Interviewer: The target is the Nitrosopumilus output domain-containing protein.

Target sequence: MISDSQENIRKALISFVVERVLLDVGKLALDDVGDRLYKKYRCYFSDCYEHPEYLREILYEIFGDGYNSITAKIQKRLADLQEEKPIAGFLKVLCS

Starting nanobody, numbered sequentially: DVQLVESGGGSVQAGGSLRLSCAASGRSVSSFAMAWFRQAPGKEREFVVAITALTGSTSYADSVKGRFTISVDNAKDTVYLQMNSLKPEDTAVYYCAAFTLLSGSNGFSAYWGLGTQVTVSS

Backbone model:
């Protein structure tokens, strides 16, 4: 049922969604998150699928109390996919 | 809507190289997560590589890491797949795909090209 192709599609979609939500906030915000992901964790946006806790921590560092608005937008864009356990797991960690 | 046209497929001996192109029209490639998939006869379509044009973040299938490289030319709205050290098991129809989110919706859309044949003989 779950294949390597499906896992890689999920990685690509998560990266895309995170990047688009952050770009809508501003190019500087997108760049700041990307830079901190790399400097702190040696990670890129494509790694956020496997490490939602890294993304959550950086969003909180940058946006403080406003990070919930960001994660809510990410959750909303992924809502049709939440029935997939890996997506639900990602969102549970990201939004906690 | 976006239309995707693949080119650059062909026949090559094992160890050779090919470069595939995917020209996008209708919408900019920066509006999508761009990807290559491939399908060998009798098998399911499988993921090869994806790139987000915004940051250049990439994700490769394990079977092609180190041999294939994806890139994007945003000015030409074209995605490339450089395929080196080709093996007979790379023989497949290669499809360009564009993924985006539906406006005002929680779902996503996938757009596909018609594919280009790659044949690697031993």
């Amino acid at each position: 049922m779950i294949s390597d192709s499906q896992e890689n599609i999920r990685k690509a979609l998560i990266s895309f969604v995170v990047e688009r939500v952050l770009l809508d906030v501003g190019k500087l915000a997108l760049d700041d998150v990307g830079d901190r992901l790399y400097k702190k964790y040696r990670c890129y946006f494509s790694d956020c699928y496997e490490h939602p806790e890294y993304l959550r921590e950086i969003l909180y560092e940058i946006f403080g109390d406003g990070y919930n608005s960001i994660t809510a937008k990410i959750q909303k864009r992924l809502a049709d996919l939440q029935e997939e356990k890996p997506i639900a797991g990602f969102l549970k960690v990201l939004c906690s | 809507d976006v239309q995707l046209v693949e080119s650059g497929g062909g026949s090559v001996q094992a160890g050779g190289s090919l470069r595939l192109s995917c020209a996008a029209s209708g919408r900019s490639v920066s509006s999508f997560a761009m990807a290559w998939f491939r399908q060998a006869p009798g098998k399911e379509r499988e993921f090869v590589v994806a790139i987000t044009a915004l940051t250049g973040s990439t994700s490769y299938a394990d079977s092609v890491k180190g041999r294939f490289t994806i890139s994007v030319d945003n000015a030409k709205d074209t995605v490339y797949l450089q395929m080196n050290s080709l093996k007979p098991e790379d023989t497949a129809v290669y499809y360009c795909a564009a993924f985006t989110l539906l406006s005002g919706s929680n779902g996503f859309s996938a757009y596909w090209g018609l594919g280009t044949q790659v044949t690697v003989s031993s």

Designer: Every structure and binding outcome here is a computer prediction, not a measurement.

Interviewer: The first trial is S31V/S57I/N106F. Binder Ser31 in CDR1 grazes target Phe16, Ser57 in CDR2 hydrogen-bonds to target Ser46, and Asn106 in CDR3 meets target Ala79.

Designer: Predicted binding is greatly reduced, with no reliable pose. Three polar side chains turn hydrophobic together, so none can be singled out.

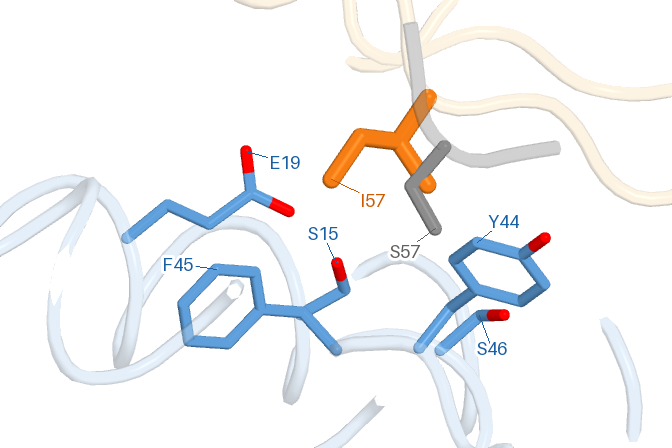
S57I near target Glu19, Phe45 and Ser46, with the old side chain gray, the new orange and target residues blue. Throughout, dashed lines are the polar contacts of just the one model drawn; some don't hold up in repeat predictions, and the text doesn't count them.

Interviewer: What about S59Q/F99D/L101G? Ser59 hydrogen-bonds to target Asn8, while CDR3's Phe99 and Leu101 cover target Leu13, Phe16, Val17 and Arg77.

Designer: Predicted binding is sharply reduced, and the placement is uncertain. Aspartate and glycine probably cover that hydrophobic patch poorly.

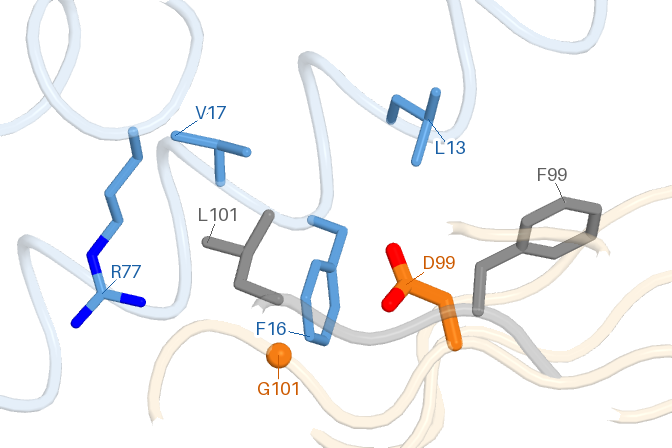
L101G/F99D laid onto the earlier pose, near target Leu13, Phe16 and Val17.

Interviewer: And T55L/F99V/F108L? Thr55 hydrogen-bonds to target Glu19, and both phenylalanines contact target Leu13.

Designer: Again predicted binding is much reduced, without a dependable pose. Losing a hydroxyl or shrinking the aromatics could be responsible.

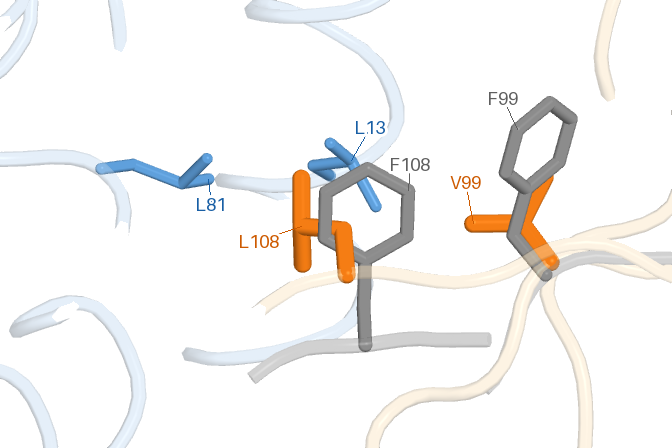
F108L/F99V laid onto the earlier pose, near target Leu13 and Leu81.

Interviewer: Next is L54F/L101Y/G107S. Leu54 meets target Glu19 and Leu23, Leu101 the Phe16 patch, and Gly107's backbone bonds to target Asp80.

Designer: Predicted binding is reduced. All three residues grow, so crowding is possible, but no trustworthy pose confirms it.

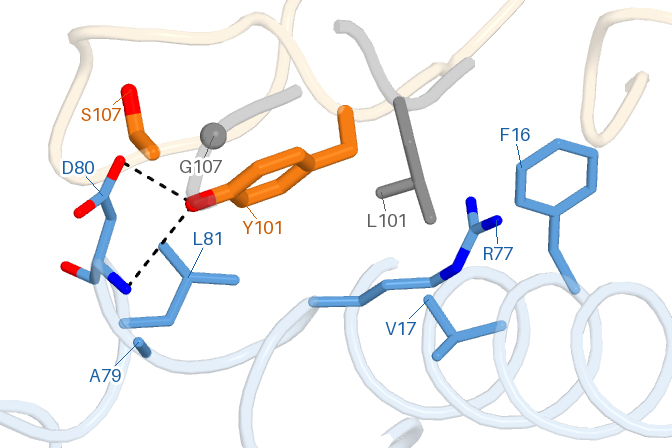
L101Y/G107S near target Phe16, Val17 and Asp80.

Interviewer: What does L102S/F108Y do? Leu102 has no steady partner, and Phe108 rests against target Leu13 and Leu81.

Designer: It improves predicted binding and becomes the incumbent. Tyr108 contacts target Ile9 and Leu13 and hydrogen-bonds to Gln6, though binder Ser59 loses its bond. Ser102 stays free. The added hydroxyl may help, as may removing an unused hydrophobic side chain.

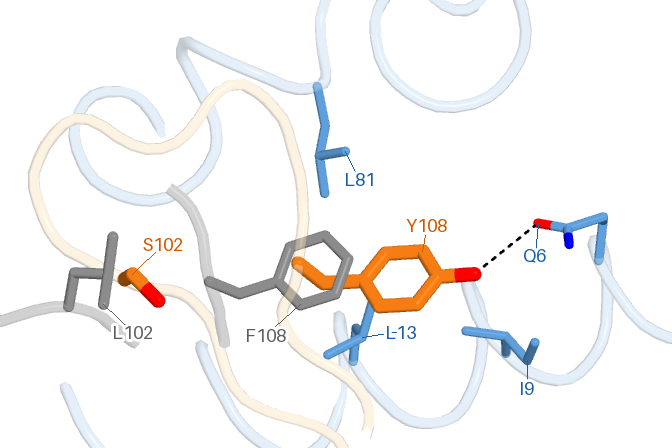
F108Y/L102S near target Gln6, Ile9 and Leu13.

Interviewer: Now S31D/S57I/N106R. Ser31 skims target Phe16, Ser57 bonds to target Ser46, and Asn106 brushes target Asp80.

Designer: Predicted binding is improved, so these edits stay. Ile57 trades hydrogen bonds for packing against target Glu19, Leu30 and Phe45. Asp31 lightly contacts target Arg20, and Arg106 target Asp80 and Glu84, suggesting favorable charge pairing. S57I also appeared in the first trial, so context evidently matters.

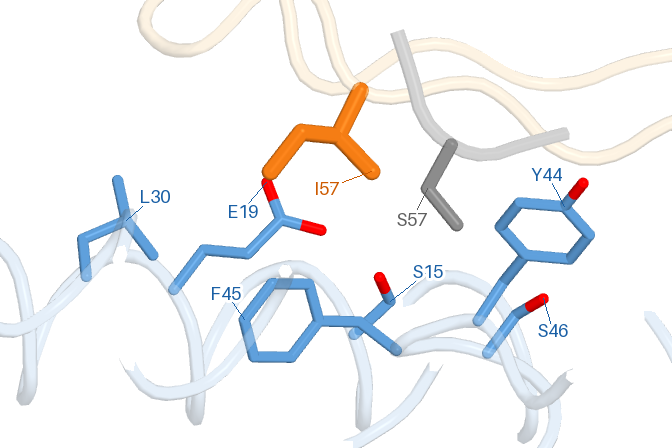
S57I near target Glu19, Leu30, Phe45 and Ser46.

Interviewer: How about L54I/T100D? Leu54 lies against target Leu23, and Thr100 grazes target Leu13 and Phe16.

Designer: Predicted binding is strongly reduced. Ile54 adds target Arg20, but Asp100 has no steady contact, and binder Ser59 and Tyr108 lose hydrogen bonds. A charge beside the hydrophobic patch may be costly.

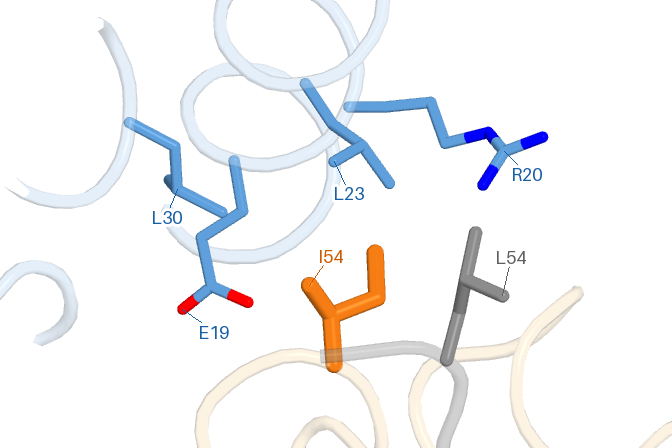
L54I near target Arg20 and Leu23.

Interviewer: Then F32L/S105D/R106N? These residues only brush the target, at Phe16, Glu83 and the Asp80 region respectively.

Designer: Predicted binding is greatly reduced, leaving no credible pose. CDR3 becomes more negative beside acidic target residues, which may repel it.

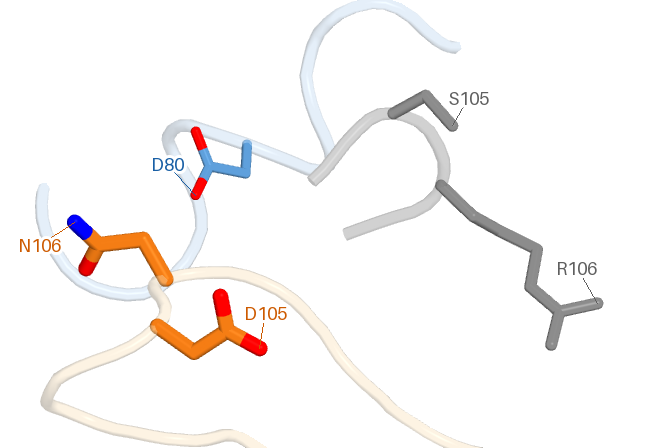
R106N/S105D laid onto the earlier pose, near target Asp80.

Interviewer: What of I57V/S105T? Ile57 contacts target Glu19, Leu30 and Phe45, and Ser105 skims target Glu83.

Designer: Small as the edits are, predicted binding is much reduced. Val57 keeps only Glu19, and Thr105 has no steady partner. Valine may be too short for the hydrophobic contacts while lacking serine's hydroxyl.

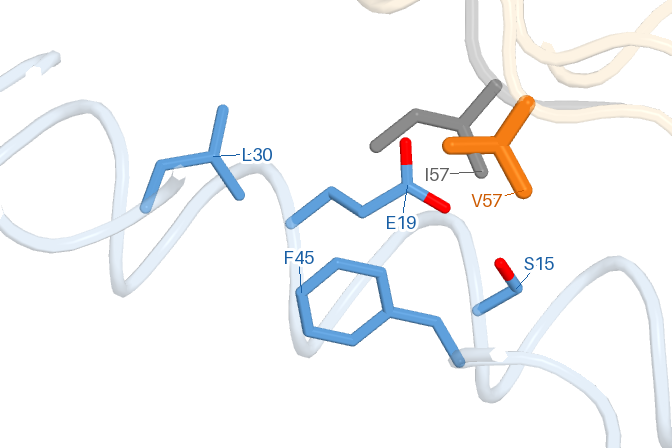
I57V near target Glu19, Leu30 and Phe45.

Interviewer: Next, S59K/F99V/Y108A. Ser59 bonds to target Ser46, Phe99 and Tyr108 cover target Ile9 and Leu13, and Tyr108 also bonds to target Gln6.

Designer: Predicted binding is sharply reduced, and the nanobody sits differently. Lys59 forms a salt bridge with target Glu84, Val99 meets Ala12 and Phe16, and Ala108 meets Leu30. Removing both rings probably unseats the earlier pose.

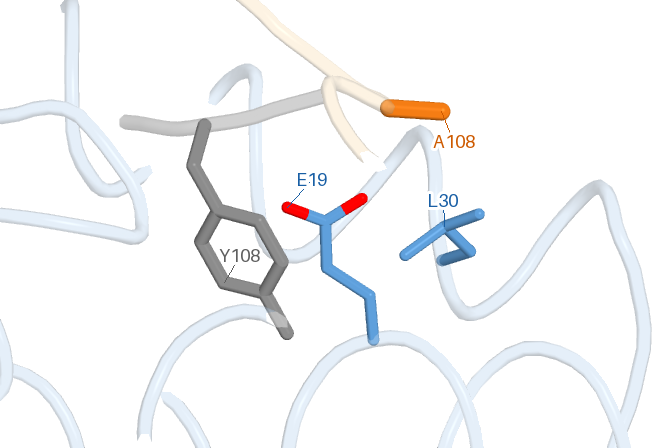
Y108A near target Glu19 and Leu30, with the old binder laid onto the new pose.

Interviewer: And L54I/L101P/R106G? Leu54 touches target Leu23, Leu101 target Val17 and Arg77, and Arg106 grazes the Asp80 region.

Designer: Here predicted binding is improved, giving a new incumbent. Ile54 spans target Phe16, Glu19, Arg20 and Leu23, while Pro101 covers Leu13, Phe16 and Val17. Broader packing and a stiffer loop may both contribute. Gly106 makes only light contact, so arginine there is dispensable.

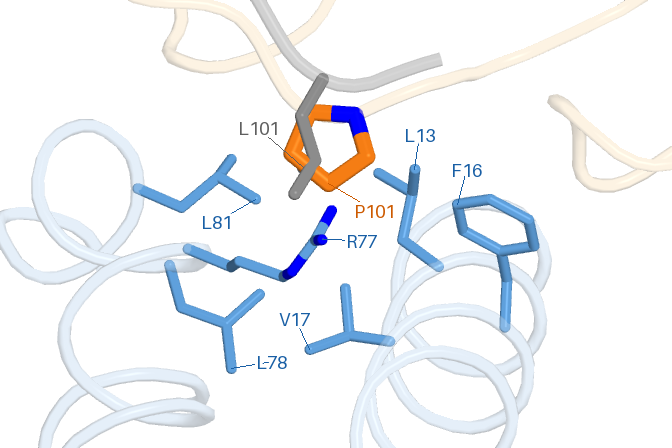
L101P near target Leu13, Phe16 and Val17.

Interviewer: What about S59H/G106A/Y108A? Ser59 brushes target Lys11 and Ser46, Gly106 target Asp80 and Leu81, and Tyr108 covers target Ile9 and Leu13.

Designer: Predicted binding is essentially unchanged, and the incumbent stands. His59 hydrogen-bonds to target Asn8 and contacts Lys11 and Ala12, perhaps offsetting the two alanines, which have no steady partners.

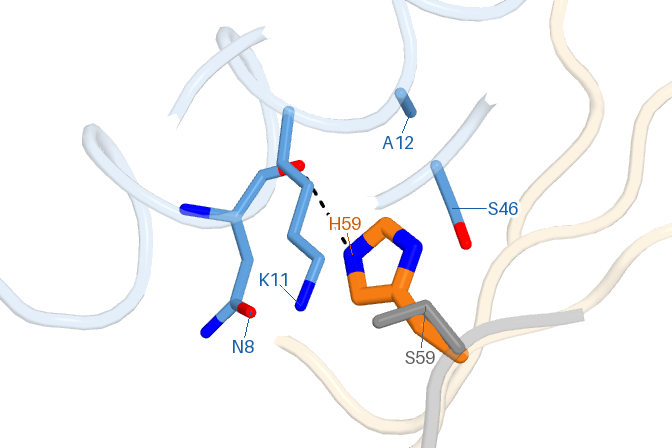
S59H near target Asn8, Lys11 and Ala12.

Interviewer: And S103K/Y108L? Ser103 skims target Asp80, and Tyr108 still covers that hydrophobic pair.

Designer: This leaves predicted binding about unchanged, so neither edit stays. Lys103 only grazes Asp80, and Leu108 keeps Leu13. This design apparently tolerates losing the ring at 108.

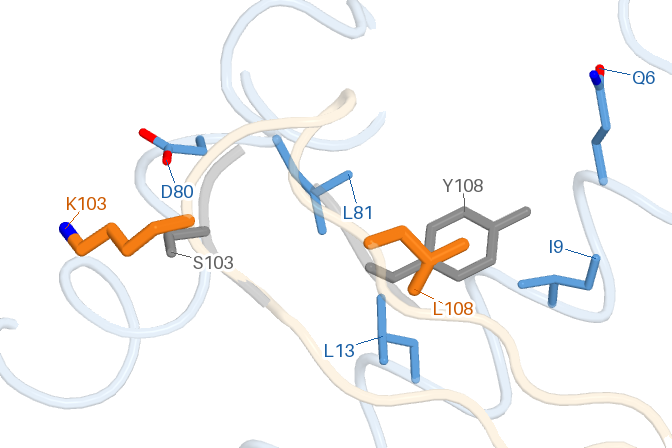
Y108L/S103K near target Ile9, Leu13 and Asp80.

Interviewer: Now T55D/G107F/Y108D. Thr55 bonds to target Glu19, Gly107 brushes target Asp80 and Leu81, and Tyr108 contacts target Ile9 and Leu13.

Designer: Predicted binding is greatly reduced, with no convincing pose. Asp55 could repel Glu19, Phe107 could crowd the loop, and Asp108 would put charge against hydrophobic residues.

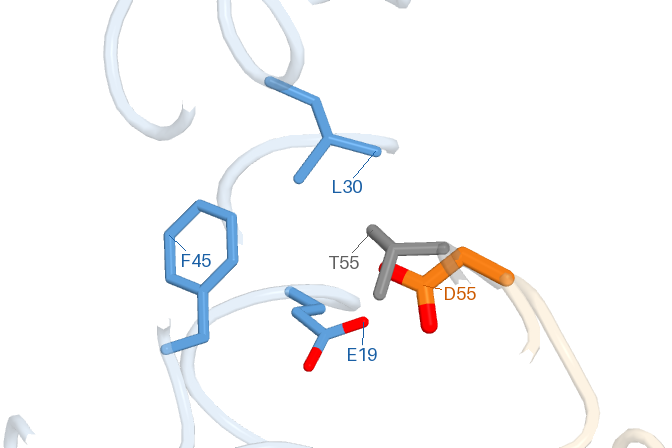
T55D near target Glu19, Leu30 and Phe45.

Interviewer: How does I57L/F99I/S103A fare? Ile57 rests on target Tyr44 and Phe45, Phe99 on target Ile9 and Leu13, and Ser103 grazes target Asp80.

Designer: Predicted binding is reduced. Leu57 keeps both partners and Ala103 meets Asp80, but Ile99 loses Ile9, and binder Pro101 loses target Phe16. Thinner hydrophobic coverage is a plausible cause.

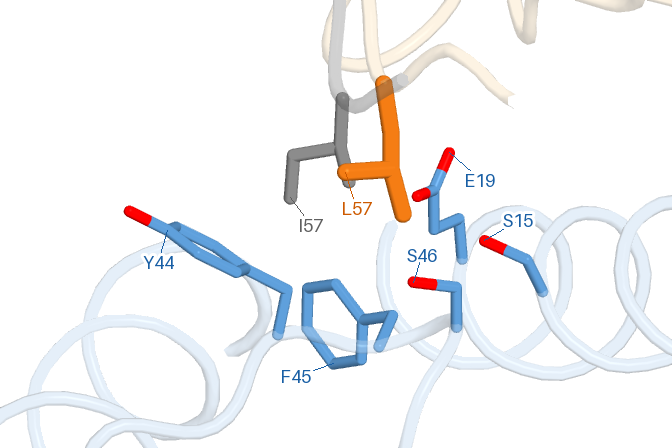
I57L near target Tyr44 and Phe45.

Interviewer: And S30I/I57S/S103R? Ser30's backbone bonds to target Arg20, Ile57 contacts target Tyr44 and Phe45, and Ser103 skims target Asp80.

Designer: Predicted binding is improved, and this becomes the incumbent. Ser57 regains its hydrogen bonds to target Ser46, and binder Thr55 and Thr58 gain backbone bonds. Arg103 lies against Asp80, while Ile30 brushes target Phe16, Arg20 and Leu23. A better-bonded CDR2 may explain it, though no edit is isolated.

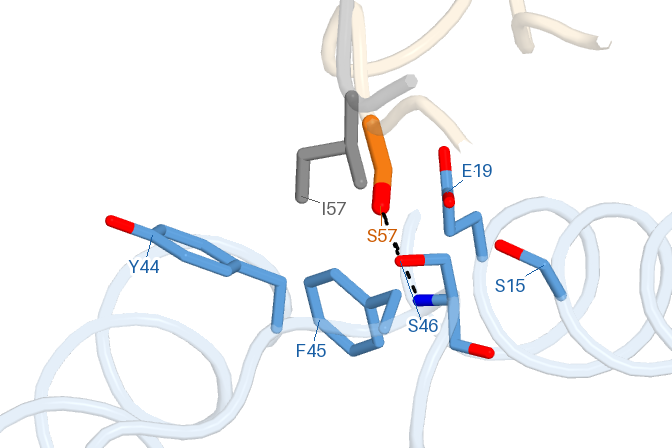
I57S near target Tyr44, Phe45 and Ser46.

Interviewer: What about D31K/S57P/S59E? Asp31 grazes target Phe16 and Arg20, Ser57 bonds to target Ser46, and Ser59 meets target Lys11.

Designer: Predicted binding is strongly reduced. Lys31 brushes only Phe16, and Pro57 meets target Tyr44 without serine's bonds. Glu59 bonds to Ser46 but approaches target Asp47, and binder Thr52 loses target Glu19. Lost hydrogen bonds and charge repulsion probably combine.

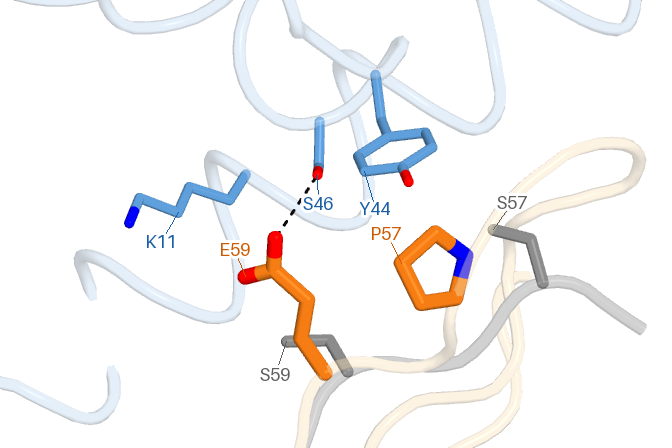
S57P/S59E near target Lys11, Tyr44 and Ser46, with the old binder laid onto the new pose.

Interviewer: Which design is best overall?

Designer: The incumbent, carrying S30I/S31D/L54I/L101P/L102S/S103R/N106G/F108Y. Its predicted binding is greatly improved over the start, and its interface is confidently modelled.

Final sequence: DVQLVESGGGSVQAGGSLRLSCAASGRSVIDFAMAWFRQAPGKEREFVVAITAITGSTSYADSVKGRFTISVDNAKDTVYLQMNSLKPEDTAVYYCAAFTPSRGSGGYSAYWGLGTQVTVSS

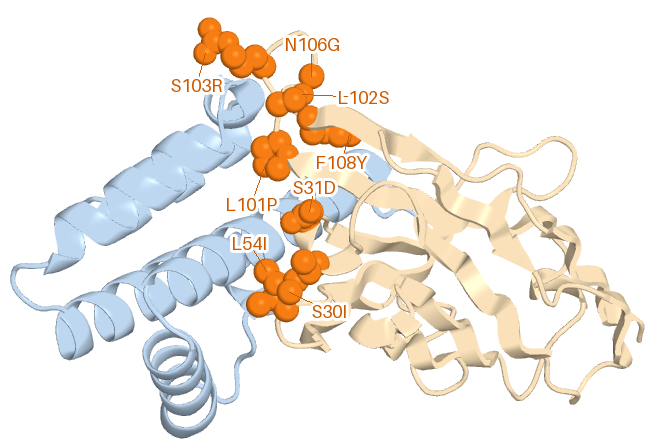
The final complex, with the target pale blue, the binder pale orange and side chains differing from the start as orange spheres.

Interviewer: What does this target want from a binder?

Designer: The predictions favor hydrophobic cover for the target's helical residues Ile9, Leu13, Phe16, Val17 and Leu23, supplied by binder Phe99, Pro101 and Ile54. Tyr108 adds packing and a bond to target Gln6, but can be replaced in some contexts.

They also favor small hydroxyl side chains in CDR2: Thr52 and Thr55 for target Glu19, and Ser57 for target Ser46, although isoleucine can serve at 57. Target Asp80 is met by binder Arg103 and the backbones of Ser102 and Gly104.

The predictions disfavor shrinking Phe99, replacing Thr55, enlarging Gly107, and adding acidic residues beside the target's hydrophobic patch or its carboxylates. Since the edits come in groups, each of these preferences is an inference.